# Changing a nanobody against an acyl-ACP thioesterase

An arginine lies beside a tryptophan and a tyrosine on a stretch of β-strands in the target, an acyl-ACP thioesterase from Eubacteriales. The binder, a nanobody, is modelled over these strands and the nearby loops.

Target sequence: MVSHGIKNKNTMIQAEVRNMGVPVFTAEHTKGVCQIMFEISDEMTNSDGRMSIGSLARQMQRITEIHFDQEAGLTGEELLAKGMSWVISWTNIELERLPTKGEKVILRIWPGKNKVNLYSRIYAMYTEAGEPLMATSSLFLLMDQNTRTVAAQPEEMKIMNPVIIAGEPNLPKLQQKFPKEYRNQLLRTVSTEEIDYNGHLNNSRYLDWTEALMDEDFYAEHKPKNIWVQYAKELREGENVKLQYVWEEDVMYLRGVHNGENSFLVKMMF

Starting nanobody: QVQLVESGGGLVQPGRSLRLSCAASGYTLSGNVLAWYRQAPGKQRELVASIDGAGFTFYADSVKGRFTISRDNGKNTVYLQMNSLKPEDTAVYYCNVFPGLYWGQGTQVTVSS

Here is the predicted structure of the unmutated complex.
Amino acid sequence: MVSHGIKNKNTMIQAEVRNMGVPVFTAEHTKGVCQIMFEISDEMTNSDGRMSIGSLARQMQRITEIHFDQEAGLTGEELLAKGMSWVISWTNIELERLPTKGEKVILRIWPGKNKVNLYSRIYAMYTEAGEPLMATSSLFLLMDQNTRTVAAQPEEMKIMNPVIIAGEPNLPKLQQKFPKEYRNQLLRTVSTEEIDYNGHLNNSRYLDWTEALMDEDFYAEHKPKNIWVQYAKELREGENVKLQYVWEEDVMYLRGVHNGENSFLVKMMF
Amino acid sequence: QVQLVESGGGLVQPGRSLRLSCAASGYTLSGNVLAWYRQAPGKQRELVASIDGAGFTFYADSVKGRFTISRDNGKNTVYLQMNSLKPEDTAVYYCNVFPGLYWGQGTQVTVSS
Repeated sequence: MVSHGIKNKNTMIQAEVRNMGVPVFTAEHTKGVCQIMFEISDEMTNSDGRMSIGSLARQMQRITEIHFDQEAGLTGEELLAKGMSWVISWTNIELERLPTKGEKVILRIWPGKNKVNLYSRIYAMYTEAGEPLMATSSLFLLMDQNTRTVAAQPEEMKIMNPVIIAGEPNLPKLQQKFPKEYRNQLLRTVSTEEIDYNGHLNNSRYLDWTEALMDEDFYAEHKPKNIWVQYAKELREGENVKLQYVWEEDVMYLRGVHNGENSFLVKMMF
Repeated sequence: QVQLVESGGGLVQPGRSLRLSCAASGYTLSGNVLAWYRQAPGKQRELVASIDGAGFTFYADSVKGRFTISRDNGKNTVYLQMNSLKPEDTAVYYCNVFPGLYWGQGTQVTVSS
């Protein structure tokens, strides 16, 4: 929260201040575990009153930033000044259900099994009463911005995984195979409002775009069970992206293509 | 094939204790959220206790201080220690694993004099 406001104060003040409600950030830092508590607001929900998946992704980004800053002993801004940044490779979200407006929830993050220069993170979300809502596994890496290669951990950075107190959840194994043909296509231009403080499209927007493609009545009557996102190439303001998508039974496949290359891939199962 | 098998239920007098067990086969529980729910006749299923992959627990207000959830990853088993049982605790108890959304078949607990 405070570090977030510091990194992009002017832009965040104008765009993010209204969304930067202050959830209770617990000081509990038990062996790399970080959590936040918040209430599902109108701005976080679709017209049916359920939390949007894009809003879920943004809250995950928020707690991830807090967690990484604490664990690394360096903020994202300090890393960027050294020519490095955190990047996400993929995320795998399993949902029991999406919370609805007015529900109070706990979102928690902790390390999974890491390898050199690869940082696994596990998320869980619960109602205030402890009922599970979501479990996620994501993979992060540190990118050298000058060489565009995976960076080694800088000397000043703390060990990011001092103690792993639990294993990773057994998420459904998602096959990485995507269709070769997509029946539907539309063109989208990355707008100014979608850019974060680093000049790139905030990748939570991929999920906003995915949800916008859903039939409203179908989405209101069905809950997404699993969402897999692969992140390949960042997008910048004004770039044109082909959104290509197809339904196969109860699975939606989407890819964003820019200059002939995949920028991202989404698989959503209902 | 994933199976969750609850055991340890029975008929007991008020004030006594029971320990429920839920053993998993075909699935490793280590990082999952494990929960106990209960359903009394004519009532909706309610969360009793849960324990997550980071080791944090939640308890329903009606059981706080009396019930303890624990896990033994070596035995692939979750437990519910139920002390100071009351007639209001009478229900079928189910274990649950998330993600995966696996449920057991339930074990009856009856607290009656």

All structures and effects described here are computed predictions, unverified by experiment. Residues are numbered sequentially along each chain, without an antibody numbering scheme.

## Trial 1

Q: Binder D52, in CDR2, forms a salt bridge with target R108 and both touches and hydrogen-bonds to Y126. Is D52P expected to increase affinity?

A: No; a large decrease is expected, and the starting design remains the running best. The variant cannot be placed reliably on the target. Proline offers neither the charge nor the hydrogen-bonding side chain of aspartate, which probably accounts for the loss.

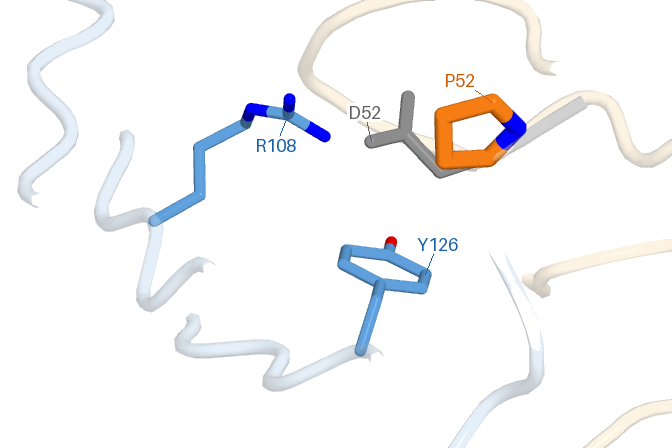
D52P laid onto the earlier pose, with the old side chain gray, the new one orange, and target R108 and Y126 blue. Throughout, dashed lines are the polar contacts of just the one model drawn; the text goes by what most predictions agree on, which may be fewer bonds.

## Trial 2

Q: Binder D52 pairs with target R108, while F98 in CDR3 lies across target residues E94 to E96 and P132 to A135. What happens to binding with D52E/F98I?

A: Predicted binding falls sharply, and both changes are dropped. No dependable pose emerges. Glutamate keeps the charge but may be too long, and isoleucine may cover less surface than the ring. Either could be responsible.

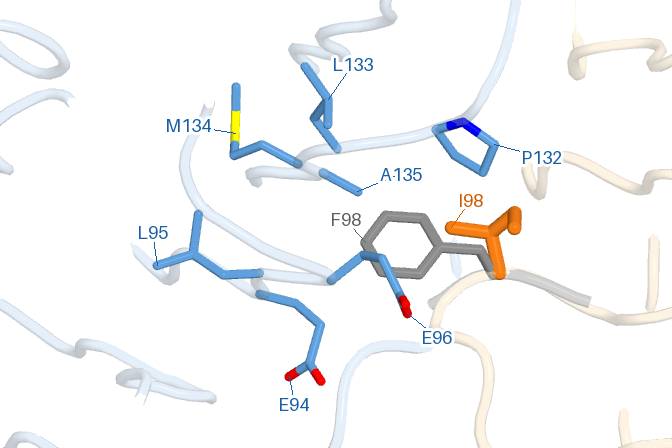
F98I laid onto the earlier pose, beside target E94 to E96 and P132 to A135.

## Trial 3

Q: Binder F58, in CDR2, rests against target I106, Y126 and G130. Is it true, as my colleague thinks, that F58N binds more poorly than the running best?

A: Yes, the prediction agrees with your colleague, so F58 stays. The variant's position is uncertain, but a small polar amide probably cannot replace the broad contact of an aromatic ring.

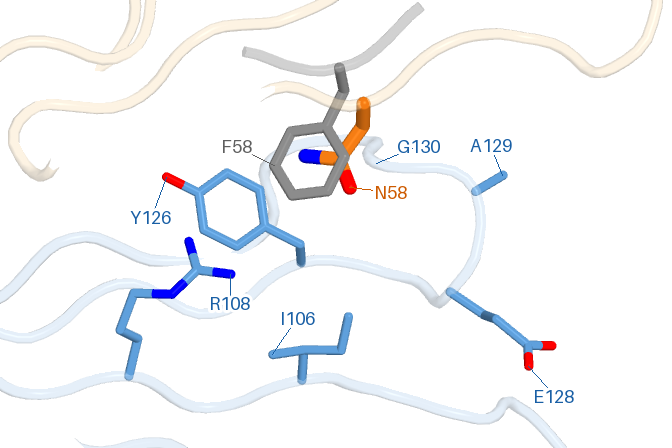
F58N with nearby target residues, including I106, Y126 and G130.

## Trial 4

Q: In the binder's CDR1, G31 grazes target G167, E168 and P169, while N32 touches P169 and hydrogen-bonds to the N170 backbone. Does G31N/N32Y weaken the interaction?

A: Yes, it weakens the modelled interaction, and the pair is set aside. The complex has no convincing arrangement. Tyrosine may be too bulky at position 32, although this trial cannot separate the two changes.

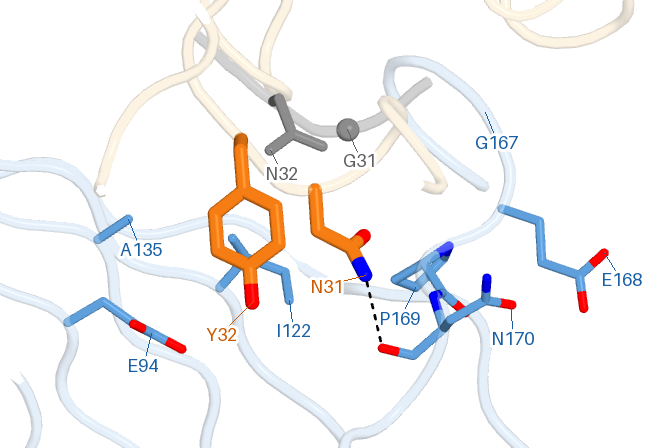
G31N/N32Y with target residues including G167, E168, P169 and N170.

## Trial 5

Q: Binder G53, in CDR2, only brushes target W110, I165 and A166. Rank G53A against the running best: which binds more strongly?

A: Neither; they are predicted to be about equivalent, and glycine stays. Alanine makes glancing contact with target A166 and G167, and binder N32 gains a hydrogen bond to target N170 without evident benefit. There seems to be room for a methyl group, but little for it to grip.

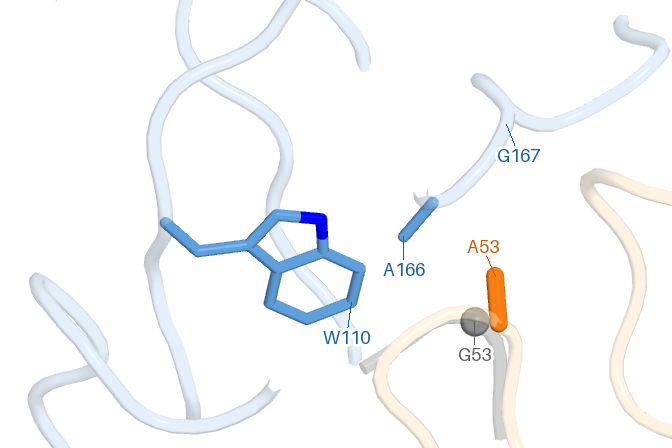
G53A near target W110, A166 and G167.

## Trial 6

Q: Binder F56, in CDR2, leans on the target's V33 and R108. Could you help me understand how F56R affects recognition?

A: Predicted recognition suffers badly, so F56 is retained. With no trustworthy pose, the reason is inferred: arginine removes the ring and would bring a second positive charge close to target R108.

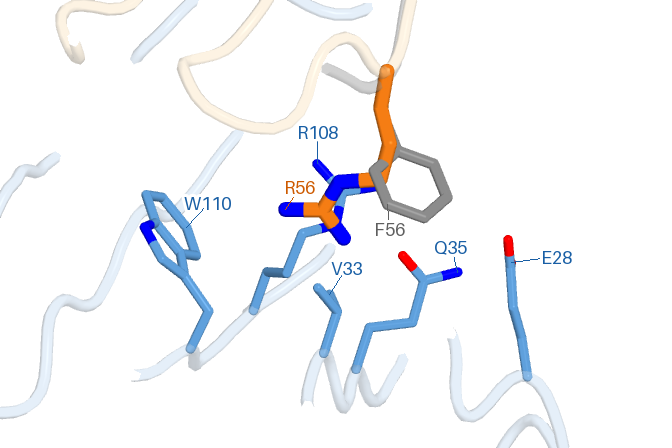
F56R laid onto the earlier pose, with target residues including V33, R108 and W110.

## Trial 7

Q: Binder P99, in CDR3, contacts target E94, A135, P169 and L171. Is P99I expected to increase affinity?

A: Yes, a large increase is expected, and this variant becomes the running best. I99 sits against target A135 and S137, and the nanobody shifts. The backbone of binder G31 gains a hydrogen bond to target W110, binder V33 moves from target Y126 and P132 onto W110, and framework L47 trades target G130 for P132.

A branched hydrophobic side chain may suit this strand surface, and removing proline may free the loop. The benefit could therefore come from the whole rearrangement.

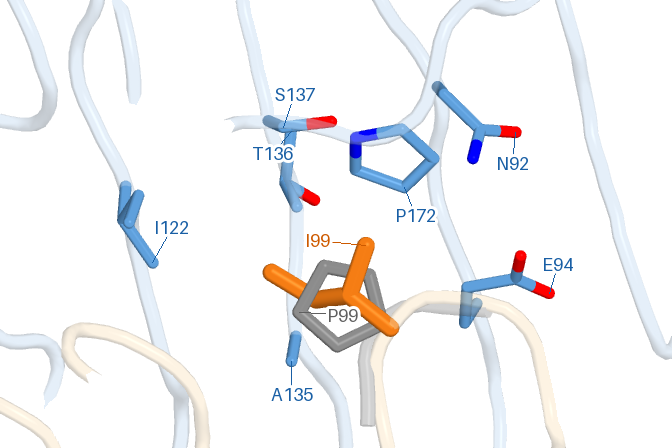
P99I with the old binder laid onto the new pose, near target residues including I122, A135 and S137.

## Trial 8

Q: Binder Y27 in CDR1 now touches target P172, and S50 in CDR2 touches target P132. If Y27A/S50E is introduced, what happens to binding?

A: Computed binding decreases greatly, and neither change is kept. The variant finds no reliable placement. Alanine gives up a ring that can rest on proline, while glutamate may be crowded or repelled near target E131; their separate costs are unknown.

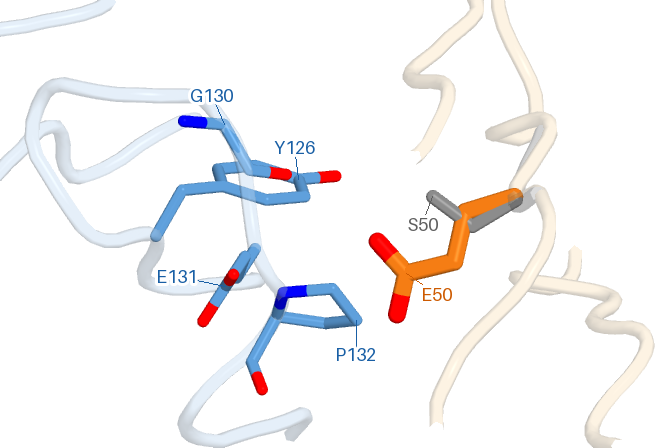
S50E laid onto the earlier pose, beside target Y126, G130, E131 and P132.

## Trial 9

Q: The backbone of binder G31 hydrogen-bonds to target W110, and binder F58 lies along target A129, G130 and E131. My colleague thinks G31N/F58Y binds more poorly than the running best. Do you agree?

A: No, it is predicted to bind more strongly, and both changes join P99I in the running best. N31 keeps the bond to target W110, adds one to the P111 backbone and touches G112. Y58 preserves the ring's contacts and hydrogen-bonds to target E131.

Each adds a polar contact while keeping existing ones, so either or both may help. G31N also appears in trial 4, but with a different companion change and before the pose shifts.

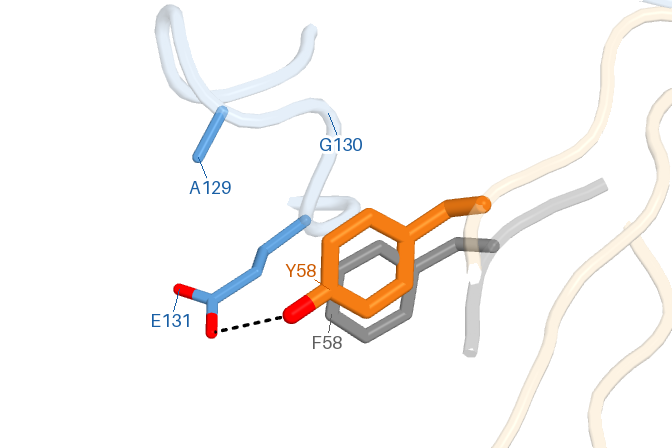
F58Y beside target A129, G130 and E131.

## Trial 10

Q: Binder N32 now has no lasting contact with the target, while A54 in CDR2 meets the target's V33 and W110. Does N32R/A54T weaken the interaction?

A: Yes, the predicted interaction is much weaker, and the running best stands. R32 just reaches target S137. T54 keeps alanine's contacts and hydrogen-bonds to target R108, and binder F56 gains contact with target Y126 and G130. However, the backbone of binder T28 loses its hydrogen bond to target N170, so a disturbed CDR1 may outweigh the additions.

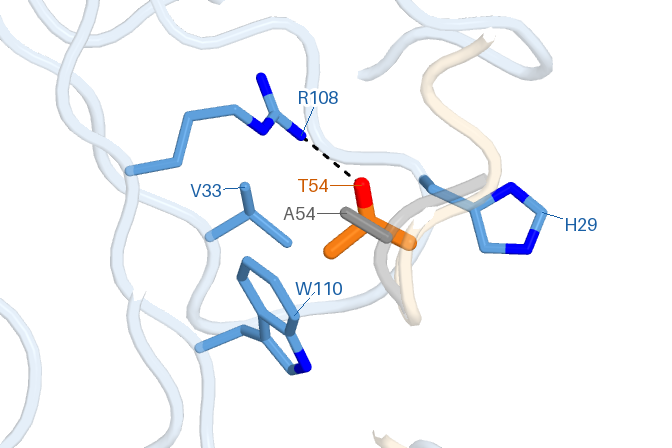
A54T with target H29, V33, R108 and W110.

## Trial 11

Q: N32R alone replaces that same binder asparagine, which lacks a steady target partner. Which binds more strongly, this variant or the running best?

A: The running best, by a wide predicted margin, so N32 stays. Arginine finds no stable partner either, and the pose shifts. Binder T28 loses its hold on target N170. Binder N31 exchanges its backbone bond to target W110 for another hydrogen bond to that residue and touches I122, while binder F98 reaches target L133.

Arginine alone is thus enough for a loss like that in trial 10. A large residue here may unsettle CDR1, which would also fit the tyrosine in trial 4.

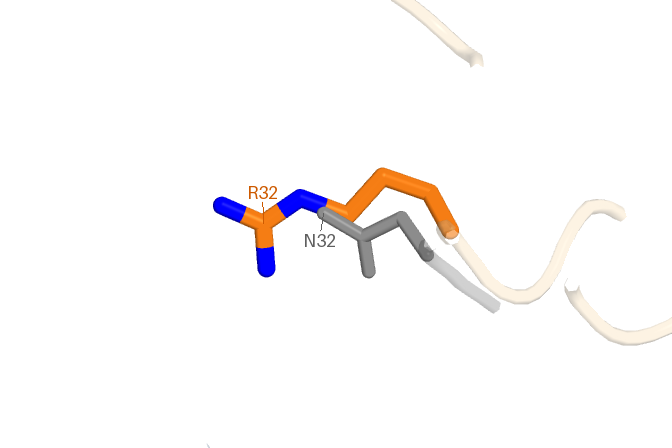
N32R, with no target residue close enough to be drawn.

## Trial 12

Q: Binder D52 retains its salt bridge to target R108 and its hydrogen bond to Y126, and lies against W110 and Y126. I wonder how D52Q affects recognition?

A: Modelled recognition suffers severely, and the change is discarded. No credible pose is found. Glutamine can form hydrogen bonds but is longer and neutral, suggesting that aspartate's charge, short reach or both matter.

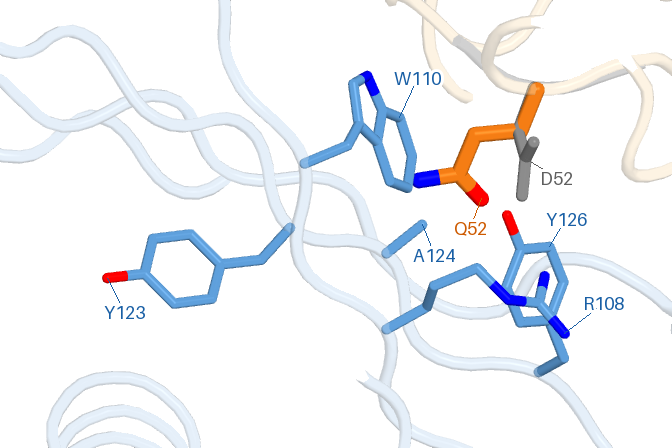
D52Q laid onto the earlier pose, with target residues including R108, W110 and Y126.

## Trial 13

Q: Binder I99 now nestles among target I122, A135, T136 and P172. Is I99L expected to increase affinity?

A: No; a decrease is expected, and isoleucine stays. Leucine keeps target A135 and T136 but loses I122 and P172, and the backbone bond from binder T28 to target N170 disappears. The two side chains are isomers, so the position of the branch probably determines the fit.

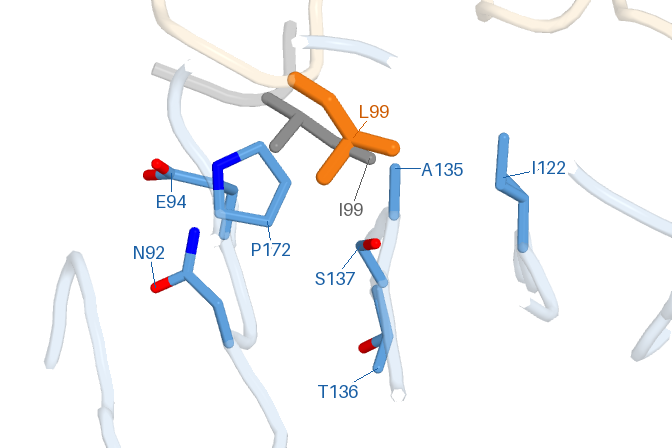
I99L among target residues including I122, A135, T136 and P172.

## Trial 14

Q: Binder D52 engages target R108, W110 and Y126, and binder F56 also rests on R108. What happens to binding with D52P/F56S?

A: Predicted binding drops steeply, leaving the running best unchanged. The variant has no well-defined pose, plausibly because both partners of target R108 are gone. D52P alone is very costly in trial 1, so the effect of serine remains unclear.

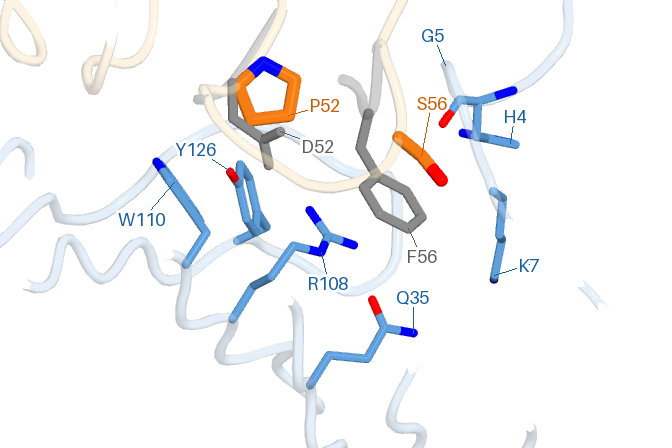
D52P/F56S laid onto the earlier pose, with target residues including R108, W110 and Y126.

## What this target wants from a binder

The best design overall comes from trial 9 and carries G31N/F58Y/P99I. It is predicted to bind far better than the starting nanobody, with moderate confidence in the modelled interface.

Final nanobody: QVQLVESGGGLVQPGRSLRLSCAASGYTLSNNVLAWYRQAPGKQRELVASIDGAGFTYYADSVKGRFTISRDNGKNTVYLQMNSLKPEDTAVYYCNVFIGLYWGQGTQVTVSS

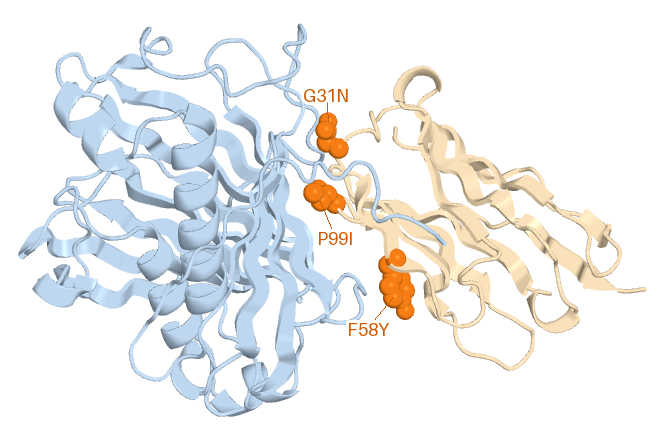
The final complex, with the target pale blue, the binder pale orange and the side chains changed by G31N/F58Y/P99I as orange spheres.

In the binder's CDR2, the predictions favor a short, acidic D52 facing target R108, W110 and Y126, with aromatic F56 against R108. Position 58 also appears to want a ring along the target's A129 to E131 loop. Tyrosine there and asparagine at CDR1 position 31 are favored as a pair, each adding a hydrogen bond.

In CDR3, they favor β-branched isoleucine at 99 over proline or leucine, against the surface around target A135. Binder F98 covers neighboring target residues, though it is never changed alone.

The predictions argue against replacing binder D52, placing a positive charge at 56, shrinking 58 to a small polar residue, or putting a bulky side chain such as arginine at 32, even though N32 makes no steady contact in the final design.